The target is a DUF427 domain-containing protein from Gammaproteobacteria.

Target sequence: MSHLCIRLINSDELLVSADAGQVQQIEGNYYIHPDCIDKDKFETSDRIYNCPVKGTSYWVDVKTKRGYLNDICWVYPDPLPDYRHIAGWYGFYPEQRKYEIEI

Starting nanobody, numbered sequentially along the chain: EVQLQASGGGFVQPGGSLRLSCAASGATLSNYYEGWFRQAPGKEREFVSAISLANGERHYYADSVKGRFTISRDNSKNTVYLQMNSLRAEDTATYYCAWFPDGPGPGREEYWGQGTQVTVSS

Backbone model:
């Protein structure tokens, strides 16, 4: 893999563009370096998932050209020690109804 | 639909051993962990151990059980085991097996089995 893009299915709006060094695939999920995340569009929410293995994650919303979408990805700001390498990286499922991942 | 059946609880003396089993049926979910949690009366449920369902190579343990408990999976039976050795009174609890996602997301739900009682008493 040399490059990864994430696009909204219904509008083709580009959400993420990342080079190989800005992507980690951990247990099948894509973790994207924070530099690839437009902070004017992506907003970390108060909604959490407490993963017993990785620690506390926060759902992240996104402002799109067509409106606001909740829970598009997640972030672990302070993960448990075995996962420190994804601290602050944004997690995306490889299959999701709202977007497609292009490699 | 995923269903989890926990079994193997019982009464045991301190220093003894028990083996818990969690048999799963229904869909196969690769982006999940299967784990064990426990809850003693008056306490919050706490994490005990987990194994990755993707390949079974990653094993996780709470510090309080590390070195005493071993989690394993028999893929042919779609069953996860928790071998509990050197049991102590503080291990007394209702033990639950669960499938939980490796990350949050729409349509990613937790699945819980019925509890099985483990009592460690001298």

All structures and binding outcomes described here are computed predictions, not measurements.

## Trial 1: position 101

Valine in place of the binder's Pro101, in CDR3, leaves predicted affinity about the same. Both residues rest against target Tyr49 and make a backbone hydrogen bond to it, so the proline ring seems dispensable, although neighbouring contacts shift. The starting design remains the current lead.

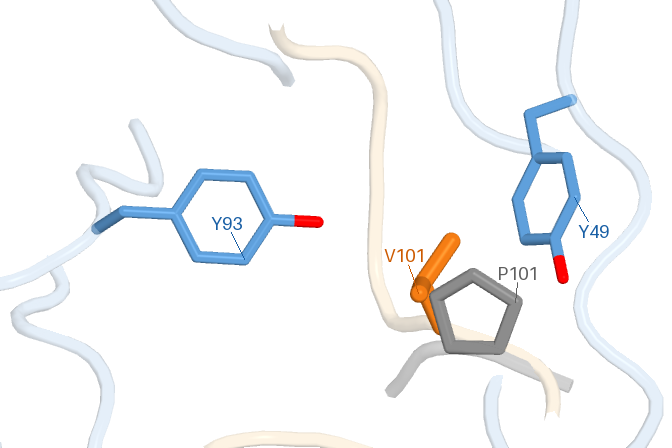
Valine (orange) in place of Pro101 (gray), with target Tyr49 and Tyr93 (blue). Only one of the repeated predictions is pictured each time, with dashes for its possible hydrogen bonds; the text goes by what most predictions agree on, which may be fewer bonds.

## Trial 2: position 100

With leucine in place of Phe100, in CDR3, the nanobody is predicted to bind worse. The phenylalanine ring lies against target Pro52 and Val53, a nonpolar patch that leucine may cover less fully. The variant cannot be placed reliably on the target, so its contacts are unknown.

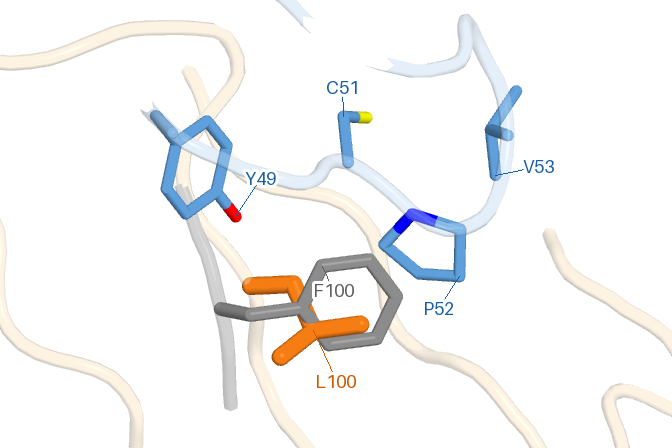
Leucine in place of Phe100, with target Tyr49, Cys51, Pro52 and Val53.

## Trial 3: positions 58, 104 and 105

Tyrosine in place of Arg58, in CDR2, and tryptophans in place of Pro104 and Gly105, in CDR3, bring a large predicted loss. Arg58 forms a salt bridge with target Glu27, while Pro104 nestles among target Tyr49, Ser57, Trp59 and Trp74. Lost charge or added bulk could be responsible, but no dependable structure emerges.

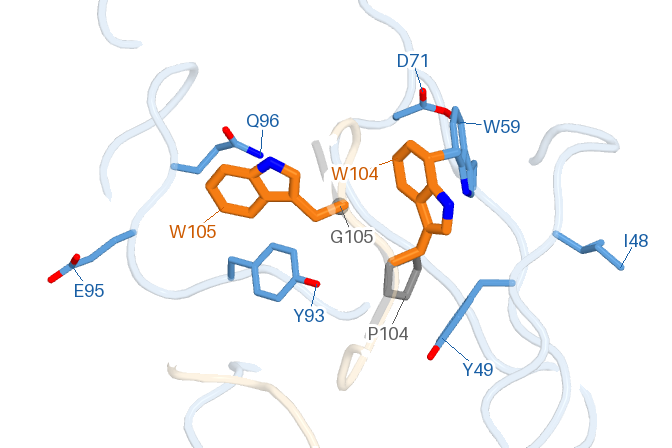
Tryptophans in place of Pro104 and Gly105, with target Tyr49, Trp59 and Tyr93.

## Trial 4: position 33

For tryptophan in place of Tyr33, in CDR1, the predicted effect is strongly negative. Tyrosine hydrogen-bonds to target Glu27 and Lys54 and touches target Cys51 and Val53. Tryptophan is larger and lacks the hydroxyl, so it probably cannot reproduce this arrangement, though its placement is uncertain.

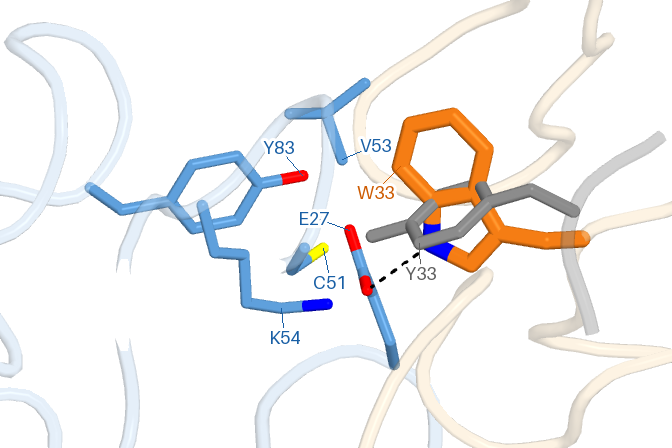
Tryptophan in place of Tyr33, with target Glu27, Cys51, Val53 and Lys54.

## Trial 5: position 104

Valine in place of Pro104 lowers predicted affinity. The variant yields no trustworthy model of the complex. Since valine is also small and nonpolar, the loss suggests that proline's ring shape or backbone restraint matters among target Tyr49, Trp59 and Trp74.

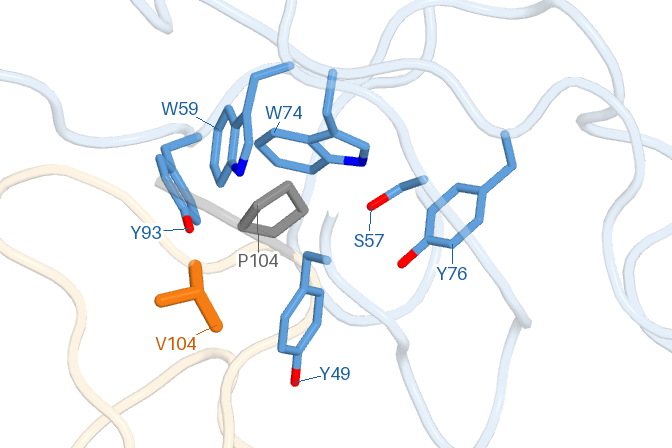
Valine in place of Pro104, with target Tyr49, Ser57, Trp59 and Trp74.

## Trial 6: position 103

Aspartate in place of Gly103, in CDR3, gives a predicted gain. Glycine offers only a backbone hydrogen bond to target Tyr93. Aspartate keeps it and adds a salt bridge to target Lys54, hydrogen bonds to target Asn29, Tyr31 and Tyr76, and contact with target Trp74. The carboxylate appears to satisfy a cluster of donors, outweighing the bond that binder Asp102 loses to target Asn29. This variant becomes the current lead.

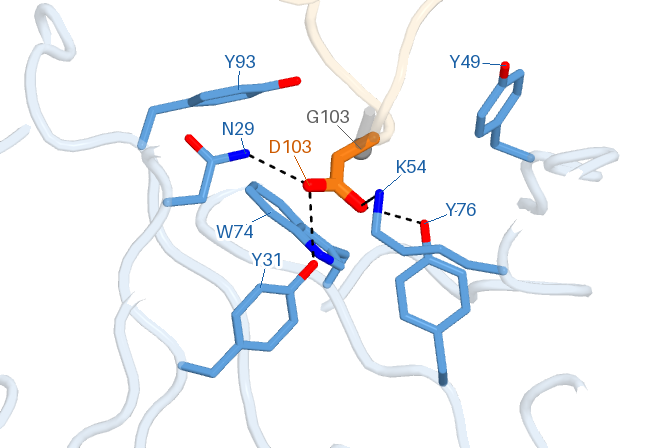
Aspartate in place of Gly103, with target Asn29, Tyr31, Lys54 and Tyr76.

## Trial 7: position 100

Leucine in place of Phe100, now alongside Asp103, is predicted to bind worse than the current lead. Leucine reaches target Pro52 but not Val53. Binder Ala54 also loses its packing against target Glu27, as does binder Tyr60 against target Tyr83, suggesting that the phenyl ring helps seat the wider interface.

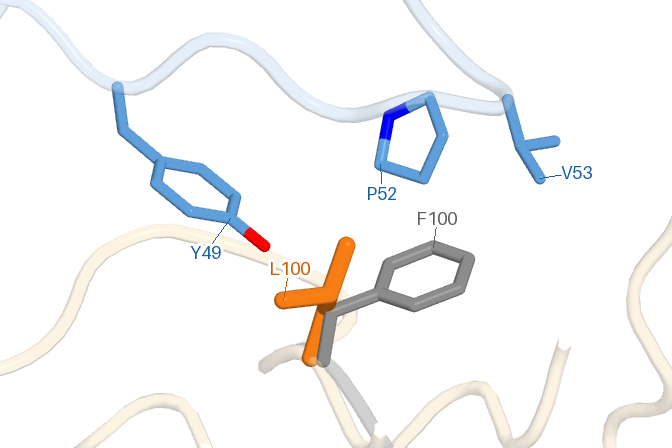
Leucine in place of Phe100, with target Tyr49, Pro52 and Val53.

## Trial 8: position 100

With histidine in place of Phe100, predicted affinity is much lower. Histidine gives up both target Pro52 and Val53 and only grazes target Tyr49. Aromaticity alone seems insufficient, as a smaller, polar ring is probably a poor match for this hydrophobic patch.

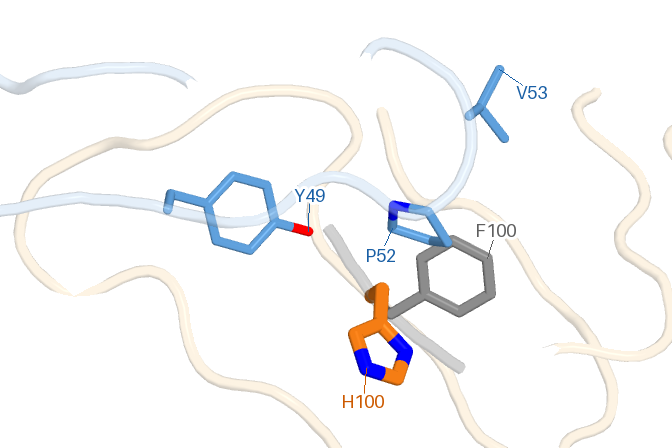
Histidine in place of Phe100, with target Tyr49, Pro52 and Val53.

## Trial 9: positions 101, 103 and 105

Arginine in place of Pro101, glycine in place of Asp103 and proline in place of Gly105 together cause a large predicted loss. Arg101 leans on target Tyr93 instead of Tyr49, and Pro105 makes little contact. Removing the aspartate's polar network is a plausible cause, although the three replacements are not separated.

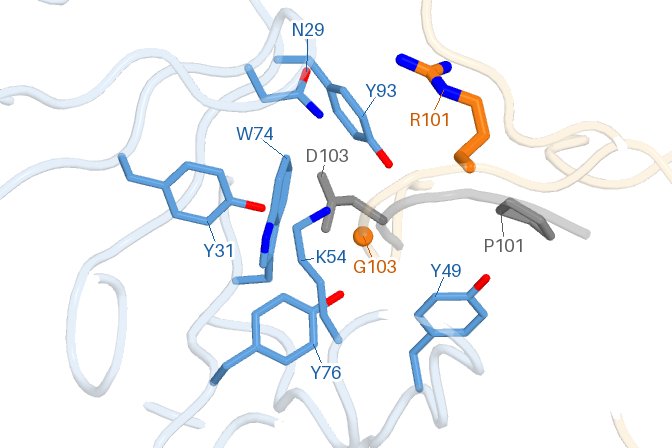
Glycine in place of Asp103 and arginine in place of Pro101, with target Tyr49, Lys54 and Tyr93.

## Trial 10: position 104

Tryptophan in place of Pro104, on its own, has a strongly negative predicted effect. No reliable binding arrangement is found. The space that proline occupies among the target's aromatic side chains is probably too tight for an indole, and the loop also loses proline's rigidity.

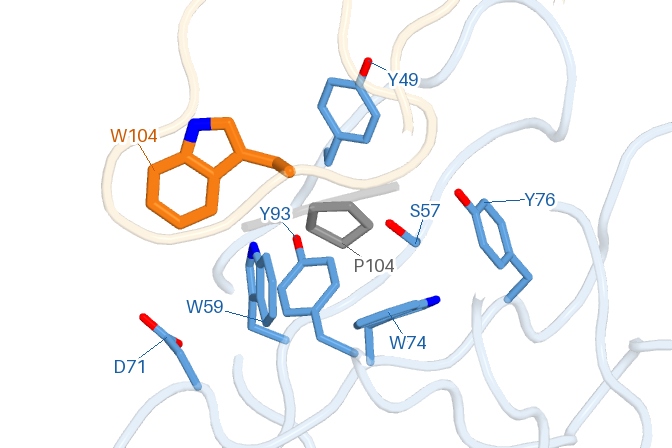
Tryptophan in place of Pro104, with target Tyr49, Ser57, Trp59 and Trp74.

## Trial 11: positions 55 and 104

A variant with histidine in place of Asn55, in CDR2, and tryptophan in place of Pro104 is predicted to bind far worse. Asn55 only brushes target Glu27 and Gly28, and the new contacts are undetermined. Trp104 alone suffices for a large predicted loss, so little can be concluded about histidine.

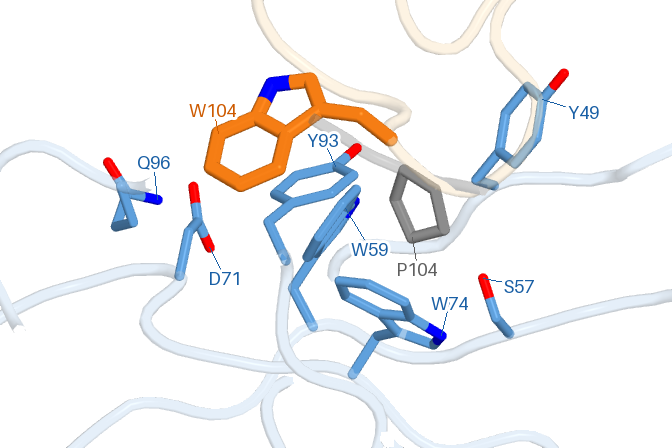
Tryptophan in place of Pro104, with target Tyr49, Trp59, Trp74 and Tyr93.

## Trial 12: position 106

Valine in place of Pro106, in CDR3, raises predicted affinity. Both side chains lie against target Trp59, so the contacts do not explain the gain. Releasing proline's backbone restraint may help the loop settle. Val106 joins Asp103 in the current lead.

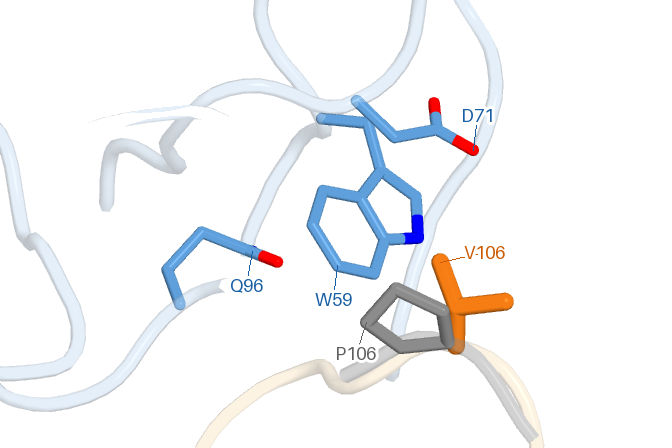
Valine in place of Pro106, with target Trp59, Asp71 and Gln96.

## Trial 13: positions 53, 103 and 106

Combining tryptophan in place of Leu53, glycine in place of Asp103 and proline in place of Val106 makes predicted affinity much lower. Binder position 53, in CDR2, has no consistent target contact with either side chain. Gly103 forfeits the carboxylate's bonds, and Pro106 misses target Trp59. Undoing both earlier gains probably explains the result.

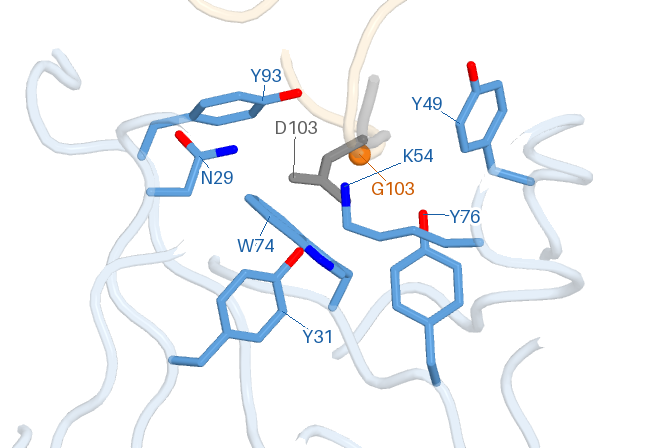
Glycine in place of Asp103, with target Asn29, Tyr31, Lys54 and Tyr76.

## Trial 14: positions 102 and 105

For serine in place of Asp102 with tryptophan in place of Gly105, the predicted effect is positive. Serine removes a negative charge near target Glu27 and keeps the backbone hydrogen bond to target Lys54, though not that to Tyr76. Tryptophan settles against target Tyr93, which binder Arg108 releases. Either relieved repulsion or new packing could account for the gain, and both replacements enter the current lead.

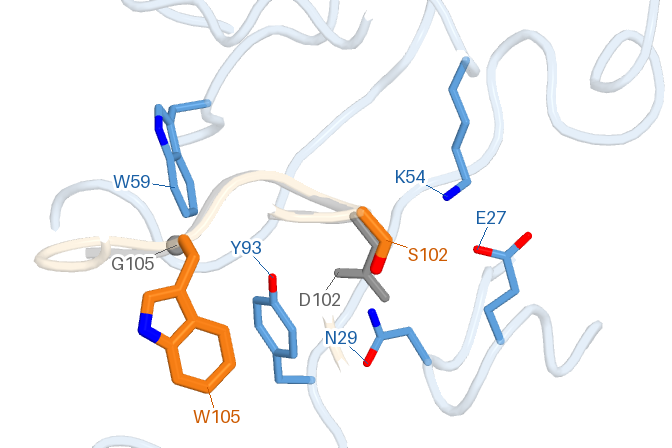
Serine in place of Asp102 and tryptophan in place of Gly105, with target Glu27, Lys54 and Tyr93.

## Trial 15: positions 102, 105 and 106

With arginine in place of Ser102, methionine in place of Trp105 and arginine in place of Val106, the nanobody is predicted to bind better. Arg102 lies against target Glu27 and regains the backbone bond to target Tyr76. Arg106 keeps the contact with target Trp59 and adds a salt bridge to target Asp71, whereas Met105 largely gives up target Tyr93. Positive charge near two acidic residues plausibly helps, but no replacement is isolated. All three pass into the current lead.

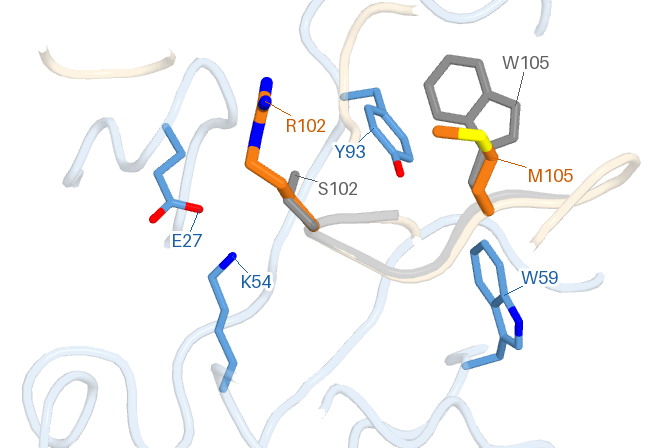
Arginine in place of Ser102 and methionine in place of Trp105, with target Glu27, Lys54, Trp59 and Tyr93.

## Trial 16: positions 100 and 103

Tyrosine in place of Phe100 and glutamate in place of Asp103 produce a large predicted loss. Tyrosine loses contact with target Val53. The longer glutamate retains the salt bridge to target Lys54, but drops the bond to target Asn29 and brings its charge near target Glu27. Either seemingly conservative replacement could be costly.

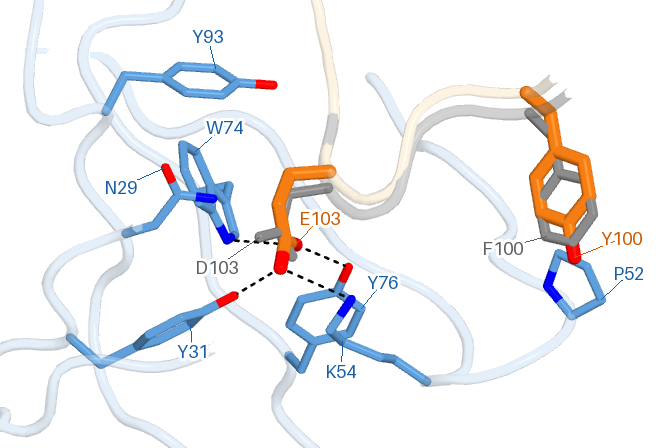
Glutamate in place of Asp103 and tyrosine in place of Phe100, with target Asn29, Pro52 and Lys54.

## Trial 17: positions 100, 105 and 106

With tyrosine in place of Phe100, phenylalanine in place of Met105 and threonine in place of Arg106, predicted affinity falls sharply. Tyr100 again misses target Val53, and Thr106 loses the salt bridge to target Asp71, although Phe105 gains contact with target Tyr93. Tyr100 is shared with the previous trial, which casts suspicion on it without isolating it.

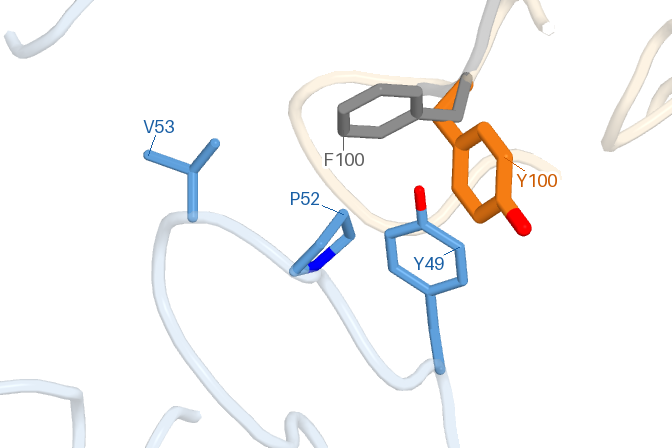
Tyrosine in place of Phe100, with target Tyr49, Pro52 and Val53.

## What the predictions favor

The best design comes from trial 15 and is predicted to bind far better than the start. It carries Arg102, Asp103, Met105 and Arg106, all in CDR3.

Final sequence: EVQLQASGGGFVQPGGSLRLSCAASGATLSNYYEGWFRQAPGKEREFVSAISLANGERHYYADSVKGRFTISRDNSKNTVYLQMNSLRAEDTATYYCAWFPRDPMRGREEYWGQGTQVTVSS

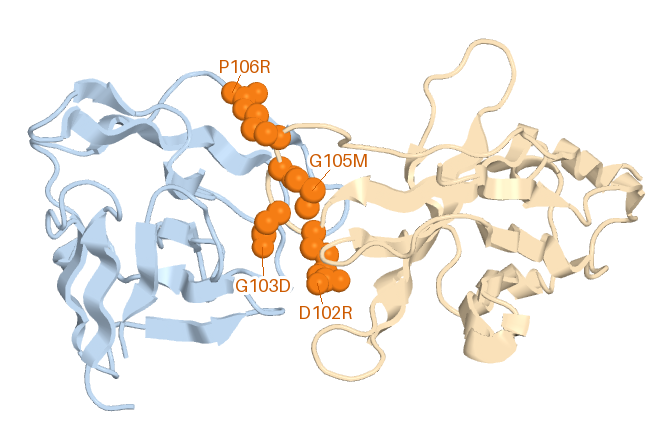
The final complex, with the target pale blue, the binder pale orange and side chains that differ from the start as orange spheres.

The predictions favor an interface built on four binder residues: Asp103, a short carboxylate among the donors around target Lys54; Pro104, a compact ring amid target aromatics; Phe100, a nonpolar ring spanning target Pro52 and Val53; and Tyr33, bonded to target Glu27, Lys54 and Tyr83. Framework Phe37, Phe47 and Tyr60 add contacts with the same hydrophobic patch, but remain untested.

Around this core, the models favor arginines at binder positions 102 and 106, facing target Glu27 and Asp71, though the evidence comes from combined replacements. Position 101 tolerates valine, and position 105 shows no clear requirement. The predictions argue against tryptophan at 33, leucine or histidine at 100, and valine or tryptophan at 104. Less directly, they disfavor tyrosine at 100, an acid at 102, and removing or lengthening the aspartate at 103.